A binder for this site on a bacterial DUF664 domain-containing protein has to deal with mixed chemistry: aromatic rings lie among charged, mostly acidic side chains and stretches of loop. Covering the rings releases water favorably, but covering a charge is costly unless the binder supplies a partner for it.

The target sequence: MPNKFIGHRPEKKEYFEFYDRYVKLVPEGDIVAILREQLQTTLELLRGVPQEKVDHRYAPGKWTLKEVVGHVIDMEWVFSYRALSFARCKTPPLPGVDQEEFMSGANFSARAMSDLMQELQHLRSANILLFDSFDETILDRTGIASDCRFTVRSIAYIIAGHEKHHMEVLSEKYLSGGV

The starting design, a helical minibinder of 94 residues: SEEVRAAALVSVIASADDDDKVDLLESFLEIFKNSDEIIEKFKERMVKIVKKQVKDKDLIKLLEKLDAEKDPKEAVKILKEFVELFKKLKEKKD

In silico complex, binder last:
């Protein structure tokens, strides 16, 4: 299918090198379509998680499965705010987040997995509309967050890759041998 | 610039899991071990971030030693020791 954007993957100079670990996981194609398809794959995986596994930690000190899902959701909120801000205007540098502080403040253990899945679905749907609204000029806009430079384009890829990374961790480390 | 790159490396450590923290710290050492100014400028911030996130007593002792060290070259040696211990402890968990 033709790409709605004059679309290409972000070049490596468009994001801080650390984030290549996420960008590289994203397949070729229309990033908006990828975000839409990946949501369904993620939701299908999460629907298959047995209730007794939602609080499982695969090793001491690691997050529970539900906390990993919560982390993915929180970081999509954070990255989508960064994308929104950089798309709209030149803003002062945005702060970073401390994921351990976010985790301790979130209390994901008190939330149902179905509630988290519903939040992810709504958040992704809003972000799909947001990214779908951007033309090539907006996608090229830059900003700074956590002392890192990003283009708007790169953030869409980071959202997708970050989720994919953590869903692979869930499959390999938390759900070994099955859904 | 080197300063911008160093700031970015140190800032993303807070959002990194243990495997990524080790990679980020190794990257910082590889790039900046001979830059006294970068070590001096970012040591205290790095210690603050990492100390909040580690629980191991020996890692905490090394971070306290690193924080107190005023000589950038000695700080690099302590940071190398921290990274080696961090890797060893992570391997035991795996």
């Amino acid at each position: 299918m033709p790409n709605k954007f004059i679309g290409h993957r972000p070049e490596k100079k468009e994001y801080f090198e650390f984030y290549d670990r996420y960008v590289k996981l994203v397949p070729e194609g229309d990033i908006v379509a990828i975000l839409r398809e990946q949501l369904q794959t993620t939701l299908e995986l999460l629907r298959g998680v047995p209730q007794e596994k939602v609080d499982h930690r695969y090793a001491p000190g690691k997050w529970t499965l539900k906390e990993v899902v919560g982390h993915v959701i929180d970081m999509e909120w954070v990255f989508s705010y960064r994308a929104l801000s950089f798309a709209r205007c030149k803003t002062p540098p945005l702060p970073g987040v401390d994921q351990e502080e976010f985790m301790s403040g979130a209390n994901f253990s008190a939330r149902a997995m179905s509630d988290l899945m519903q939040e992810l679905q709504h958040l992704r749907s809003a972000n799909i509309l947001l990214f779908d609204s951007f033309d090539e000029t907006i996608l090229d806009r830059t900003g700074i967050a956590s002392d890192c430079r990003f283009t708007v384009r790169s953030i869409a890829y980071i959202i997708a890759g970050h989720e994919k990374h953590h869903m692979e961790v869930l499959s390999e480390k938390y759900l070994s041998g099955g859904v | 610039s080197e300063e911008v790159r160093a700031a970015a490396l140190v800032s993303v450590i807070a959002s990194a899991d243990d495997d990524d923290k080790v990679d980020l710290l190794e990257s910082f050492l590889e790039i900046f071990k001979n830059s006294d100014e970068i070590i001096e400028k970012f040591k205290e911030r790095m210690v603050k971030i990492v100390k909040k996130q580690v629980k191991d007593k020996d890692l905490i002792k090394l971070l306290e030693k690193l924080d107190a060290e005023k000589d950038p070259k000695e700080a690099v040696k302590i940071l190398k020791e921290f990274v080696e211990l961090f890797k060893k402890l992570k391997e035991k968990k795996d």

All structures and outcomes here were predicted by computation, and none was measured. Each mutant was made from, and compared with, the best design so far, called the template. Edited positions always belong to the binder.

In the starting model, the binder's first helix lay across target F16, F18 and Y19 and the loop carrying target D147. Helix 2 met target F18 and R21, while helix 3 faced target D98, E100, E101 and D147.

## Mutant 1: positions 12 and 20

According to the prediction, V to F at position 12 with D to E at position 20 made the binder worse at holding the target. V12 had nestled against target F16, F18 and Y19, and D20 had paired with target R21. The mutant could not be placed reliably. A phenyl ring may have crowded the aromatic cluster, though neither edit was tested alone.

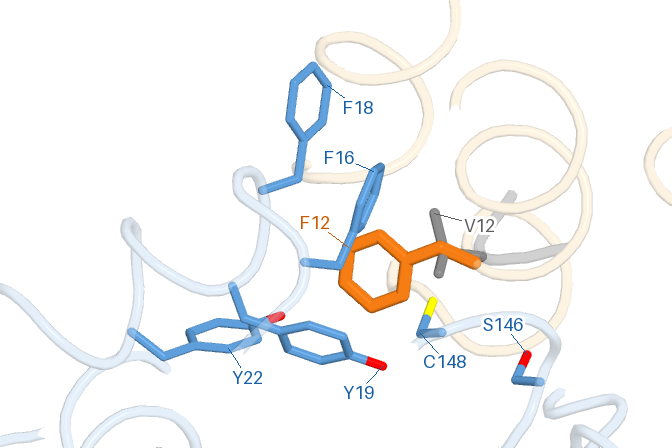
V to F at position 12, with the old side chain gray, the new one orange, and target residues including F16, F18 and Y19 blue. Dashes in these pictures mark polar contacts in a single prediction; only those that persist from model to model count as bonds in the text.

## Mutant 2: position 9

Computationally, the binder carrying L to N at position 9 bound comparably to the template. Leucine had rested on target F16, which asparagine only grazed, while binder D23 gained a salt bridge to target R21. The leucine contact seemed dispensable or compensated, and the template stayed.

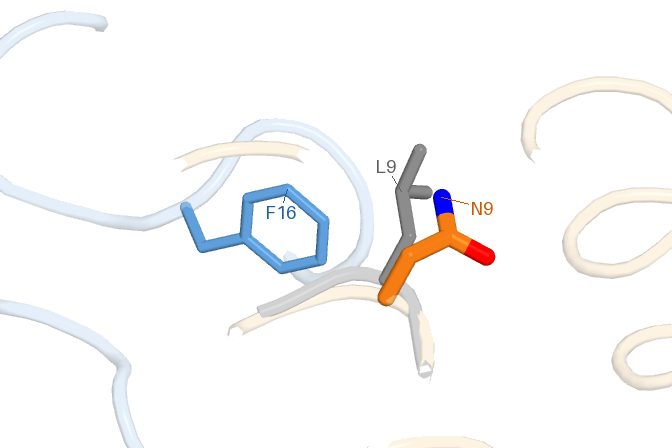
L to N at position 9, beside target F16.

## Mutant 3: positions 24, 38 and 46

Introducing L to S at position 24, I to L at position 38 and M to L at position 46 left predicted affinity about unchanged, and none was kept. Serine gave up most of leucine's contact with target F18, and the other two positions stayed off the interface. Gains and losses elsewhere may have balanced, among them a new salt bridge from binder D18 to target K62.

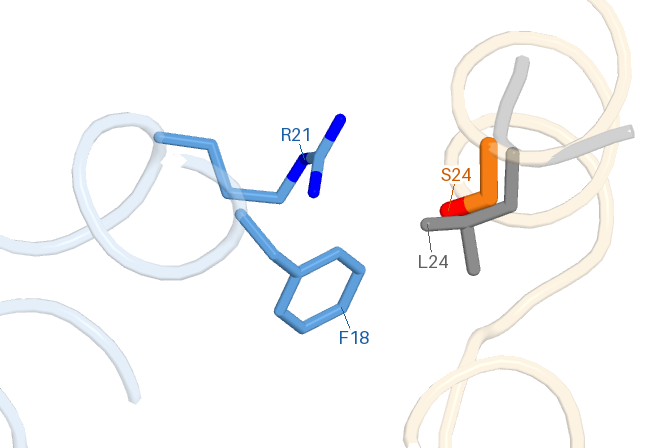
L to S at position 24, near target F18 and R21.

## Mutant 4: positions 45 and 52

As I read the model, R to G at position 45 with K to L at position 52 was a large loss for binding. R45 had formed a salt bridge with target D147, and K52 with target D98 and E101. No dependable binding mode remained, plausibly because those acids lost their partners. Glycine may also have loosened helix 3.

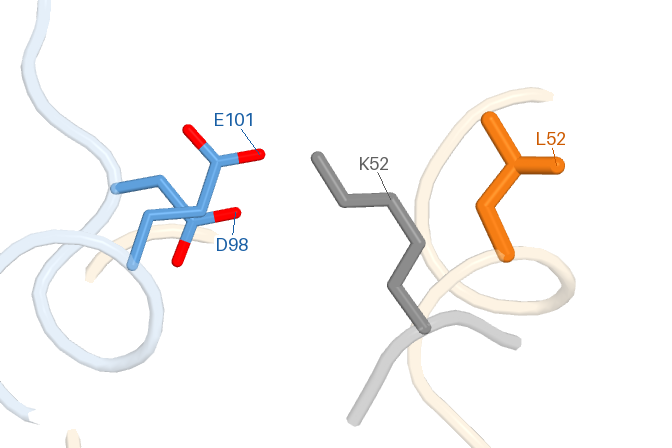
K to L at position 52, opposite target D98 and E101.

## Mutant 5: positions 45 and 53

Relative to the template, the mutant with R to M at position 45 and Q to R at position 53 was expected to bind far worse. Its placement was uncertain. Methionine cannot replace the salt bridge to target D147, and Q53 had hydrogen-bonded to target D98 while leaning on target E100. Net charge was preserved, which suggested that location mattered more than the total.

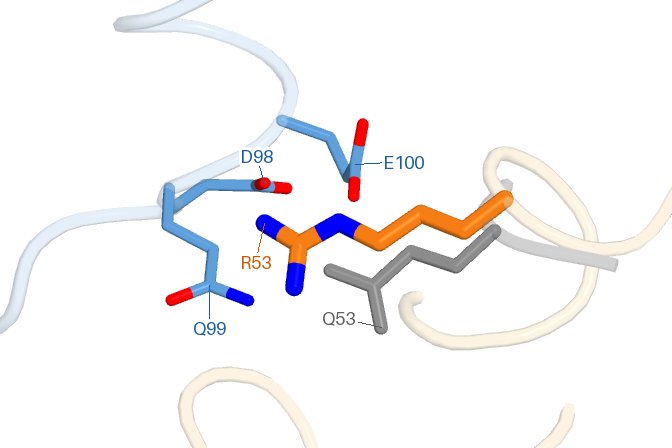
Q to R at position 53, laid onto the template's pose near target D98, Q99 and E100.

## Mutant 6: position 53

In the prediction, Q to H at position 53 made the binder no better or worse at holding the target. Histidine reproduced both the hydrogen bond to target D98 and the contact with target E100, so the ring apparently stood in for the amide. The template was retained.

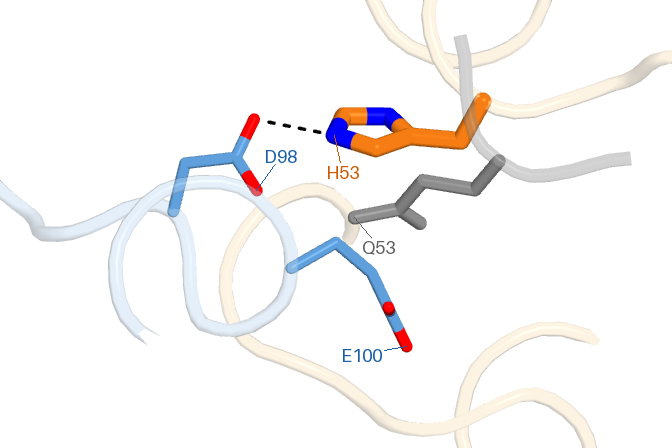
Q to H at position 53, with target D98 and E100.

## Mutant 7: position 93

The binder carrying K to I at position 93 was computed to bind much like the template and was set aside. Lysine had skimmed target P60 and G61, and isoleucine merely brushed target A59 and K62, as befits a rim position. New salt bridges from binder D18 and D23 brought no evident benefit.

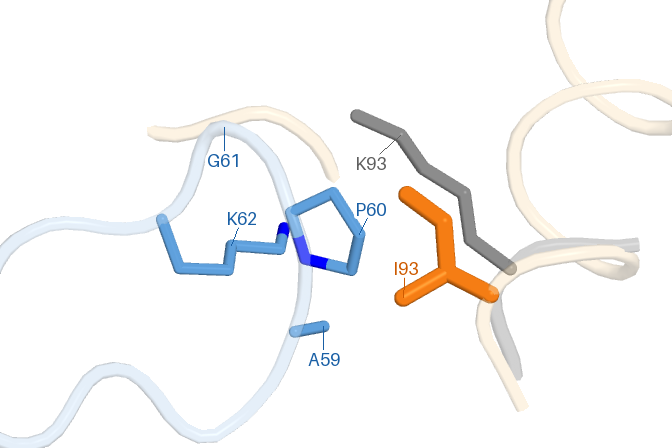
K to I at position 93, alongside target A59 through K62.

## Mutant 8: position 16

Introducing A to H at position 16 sharply decreased predicted affinity. Binder A16, in the loop after helix 1, had made a backbone hydrogen bond to target Q99, and the mutant found no convincing docking. I suspect that so close an approach left little room for a ring.

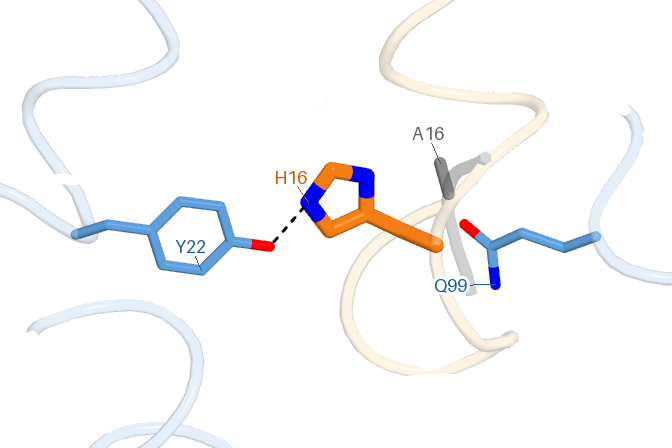
A to H at position 16, with target Y22 and Q99.

## Mutant 9: positions 8 and 12

To my eye, A to M at position 8 with V to D at position 12 was a heavy loss for modelled binding. A8 had sat against target F16, and V12 against target F16, F18 and Y19, but the new complex was poorly defined. Burying a carboxylate among rings was a likely penalty, and methionine's bulk may have added to it.

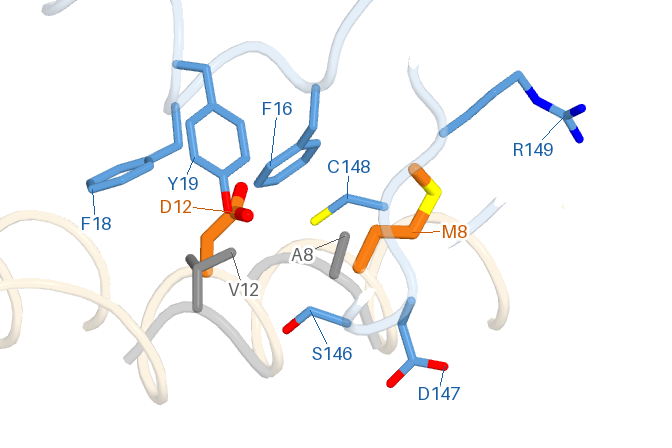
A to M at position 8 and V to D at position 12, laid onto the template's pose by target F16, F18 and Y19.

## Mutant 10: position 11

Against the template, S to P at position 11 was predicted to weaken binding greatly. Serine had touched target S146 and D147 and hydrogen-bonded to the latter, whereas the mutant had no trustworthy orientation. Proline lacks both the hydroxyl and a backbone NH, so it probably disturbed that bond and helix 1 together.

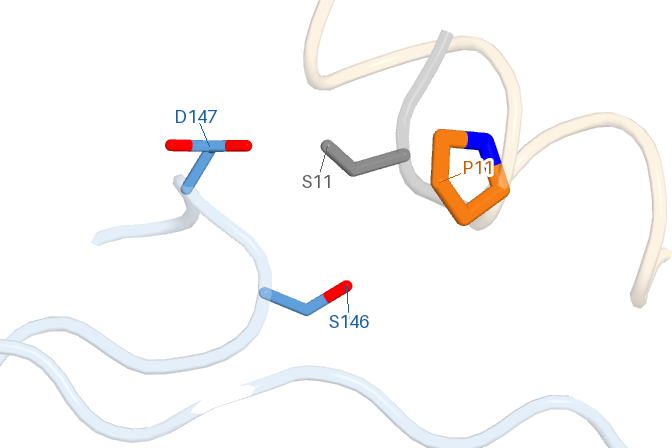
S to P at position 11, laid onto the template's pose beside target S146 and D147.

## Mutant 11: positions 5 and 93

According to the prediction, R to E at position 5 with K to Q at position 93 weakened the binder's hold. R5 had formed a salt bridge with target E17, and the mutant's position was unresolved. Since position 93 had tolerated isoleucine, setting acid against acid at position 5 was the likelier cause.

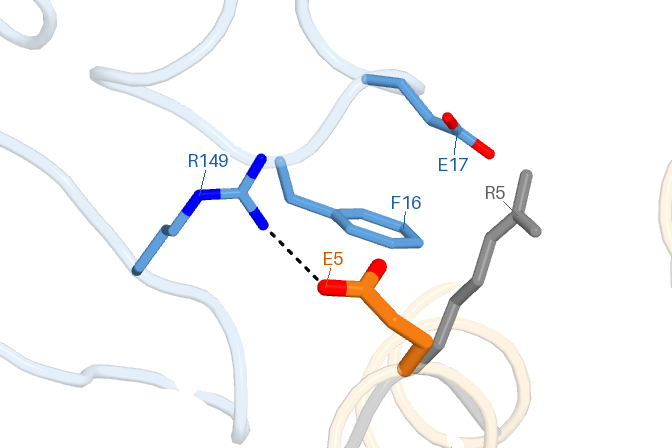
R to E at position 5, near target F16, E17 and R149.

## Mutant 12: positions 20, 53 and 90

Computationally, the binder carrying D to E at position 20, Q to H at position 53 and K to E at position 90 compared favorably with the template. One methylene longer, E20 still touched target F18 and now hydrogen-bonded to target Y22. It lay along target R21, whose salt bridge passed to binder D23. Position 90, previously unengaged, paired with target K62, while H53 kept its contact with target E100 but lacked the bond to target D98. Binder V12 slipped off target F16.

No single edit could be credited, and all three entered the template. In hindsight, phenylalanine became the stronger suspect in mutant 1.

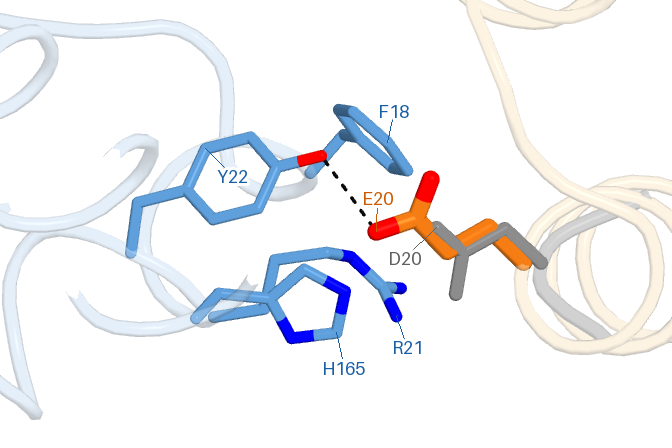
D to E at position 20, among target F18, R21, Y22 and H165.

## Mutant 13: positions 7, 20 and 24

Introducing A to H at position 7, E to V at position 20 and L to F at position 24 greatly lowered computed affinity. A7 had abutted target D147, E20 had bonded to target Y22, and L24 had covered part of target F18. No clear arrangement replaced these. Valine cannot make that hydrogen bond, and either new ring could have caused crowding.

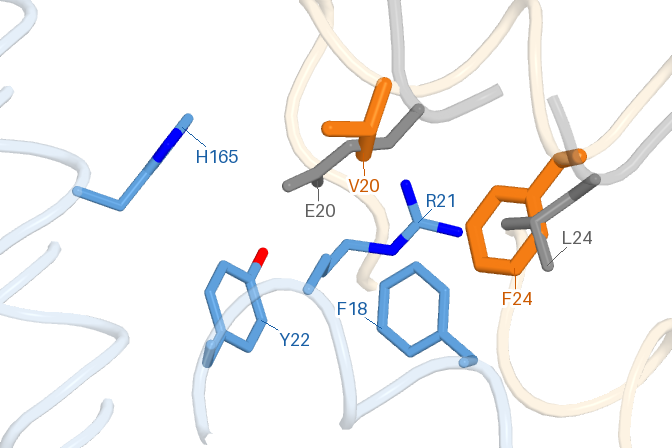
E to V at position 20 and L to F at position 24, near target F18, R21 and Y22.

## Mutant 14: positions 45 and 53

As I saw it, R to V at position 45 with H to N at position 53 was a major loss for predicted binding. R45 had paired with target D147 and H53 had leaned on target E100, but the mutant's contacts were indeterminate. Every mutant lacking R45 fared far worse, which implicated its salt bridge, although a second edit was always present.

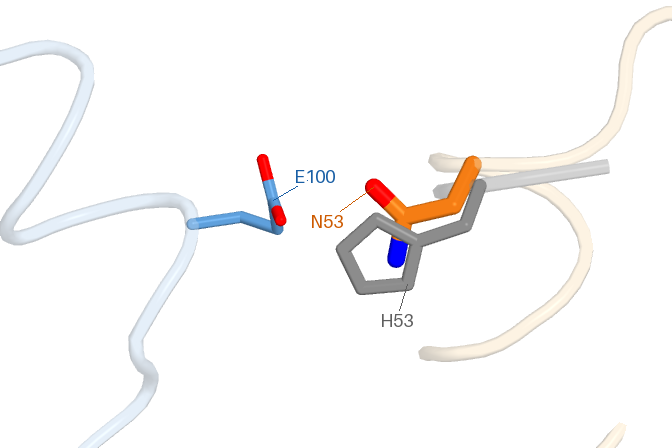
H to N at position 53, laid onto the template's pose next to target E100.

## Mutant 15: positions 79 and 94

Relative to the template, the mutant with L to F at position 79 and D to S at position 94 was expected to bind better, and both edits were kept. Neither residue at 79 steadily met the target, and the terminal serine only just reached target K173. Binder S11 gained packing against target S146, as did binder A16 against target F18. The edited residues' own contacts did not explain the improvement.

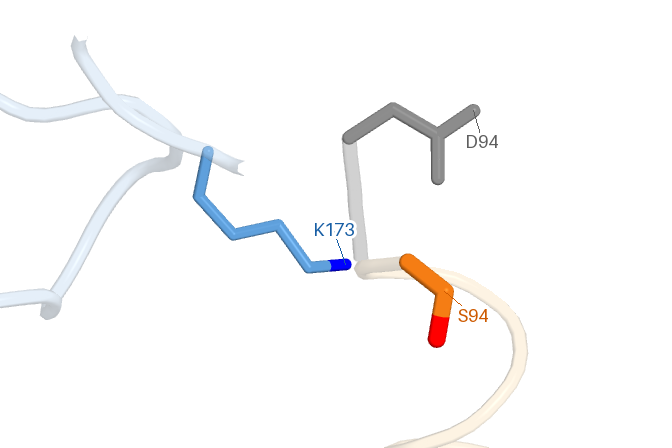
D to S at position 94 near target K173, with the old binder laid onto the new pose.

## Mutant 16: position 12

By the prediction, V to L at position 12 made the binder better at holding the target, and it joined the template. Valine had by now been touching only target F18, whereas leucine spanned target F16, F18, Y19 and C148. Binder R5 also settled against target F16. Fuller hydrophobic packing presumably outweighed the lost contacts of binder A16 with target F18 and binder E90 with target K62.

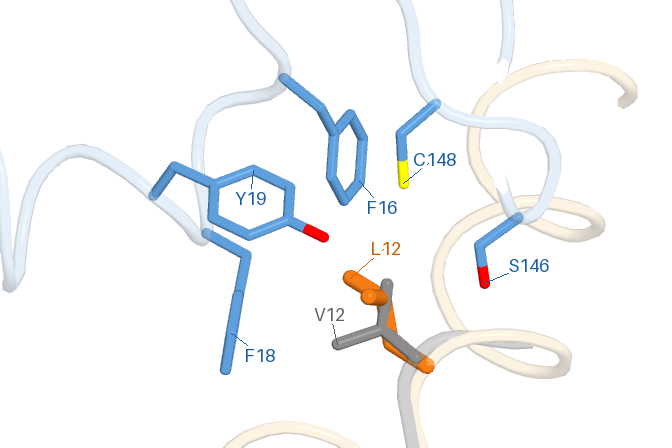
V to L at position 12, among target F16, F18, Y19, S146 and C148.

## Mutant 17: positions 5 and 52

In the computation, the binder carrying R to Y at position 5 and K to W at position 52 bound far less favorably than the template. Tyrosine hydrogen-bonded to target E17 and tryptophan to target E101, but the salt bridges to target E17, D98 and E101 were gone. Binder D18 also came near the like-charged target E100. Neutral donors seemed poor substitutes for cations, at one position or both.

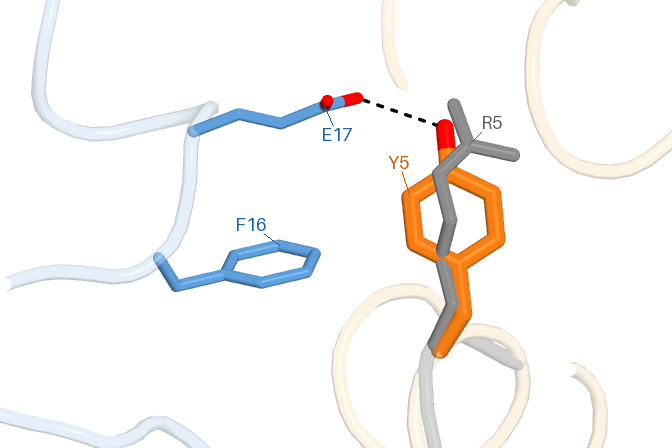
R to Y at position 5, with target F16 and E17.

## Mutant 18: position 11

Introducing S to I at position 11 cut predicted affinity severely. Serine's fit against target S146 and D147 gave way to an ill-defined complex. Isoleucine sits in helices far more readily than proline, so the two results together suggested a need for serine's small size, its hydroxyl, or both.

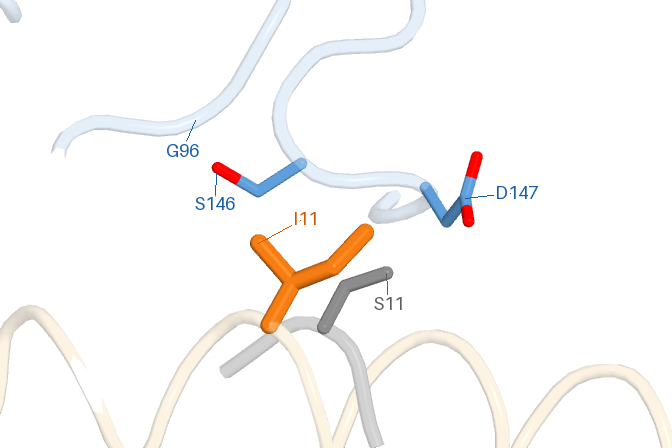
S to I at position 11, near target G96, S146 and D147.

## The design and its interface

Mutant 16 ranked highest, with predicted binding far better than the start's. It carried V to L at position 12, D to E at position 20, Q to H at position 53, L to F at position 79, K to E at position 90 and D to S at position 94.

Its sequence: SEEVRAAALVSLIASADDDEKVDLLESFLEIFKNSDEIIEKFKERMVKIVKKHVKDKDLIKLLEKLDAEKDPKEAVKIFKEFVELFKKLEEKKS

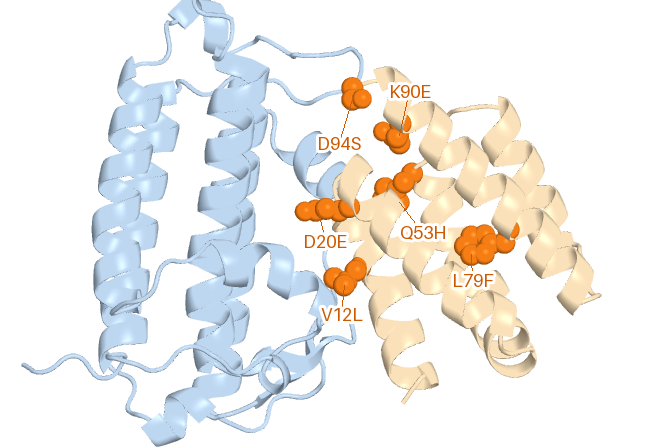
The whole final complex, with the target pale blue, the binder pale orange, and side chains that differ from the start as orange spheres.

The predictions favored an aliphatic center surrounded by matched charges. Leucine at binder position 12 best suited target F16, F18 and Y19. Around it, the preferred designs kept cations at position 5 for target E17, at 45 for target D147, and at 52 for target D98 and E101. Glutamate at 20 reached target Y22, and either glutamine or histidine served at 53. Close approaches favored small residues, serine at 11 and alanine at 16, while positions 9 and 93 were more forgiving.

The predictions argued against proline or bulk at 11 and a ring at 16. With less certainty, since these edits came in combinations, they also argued against an acid or aromatic at 12 and against neutralizing or reversing the cations that face the target's acids.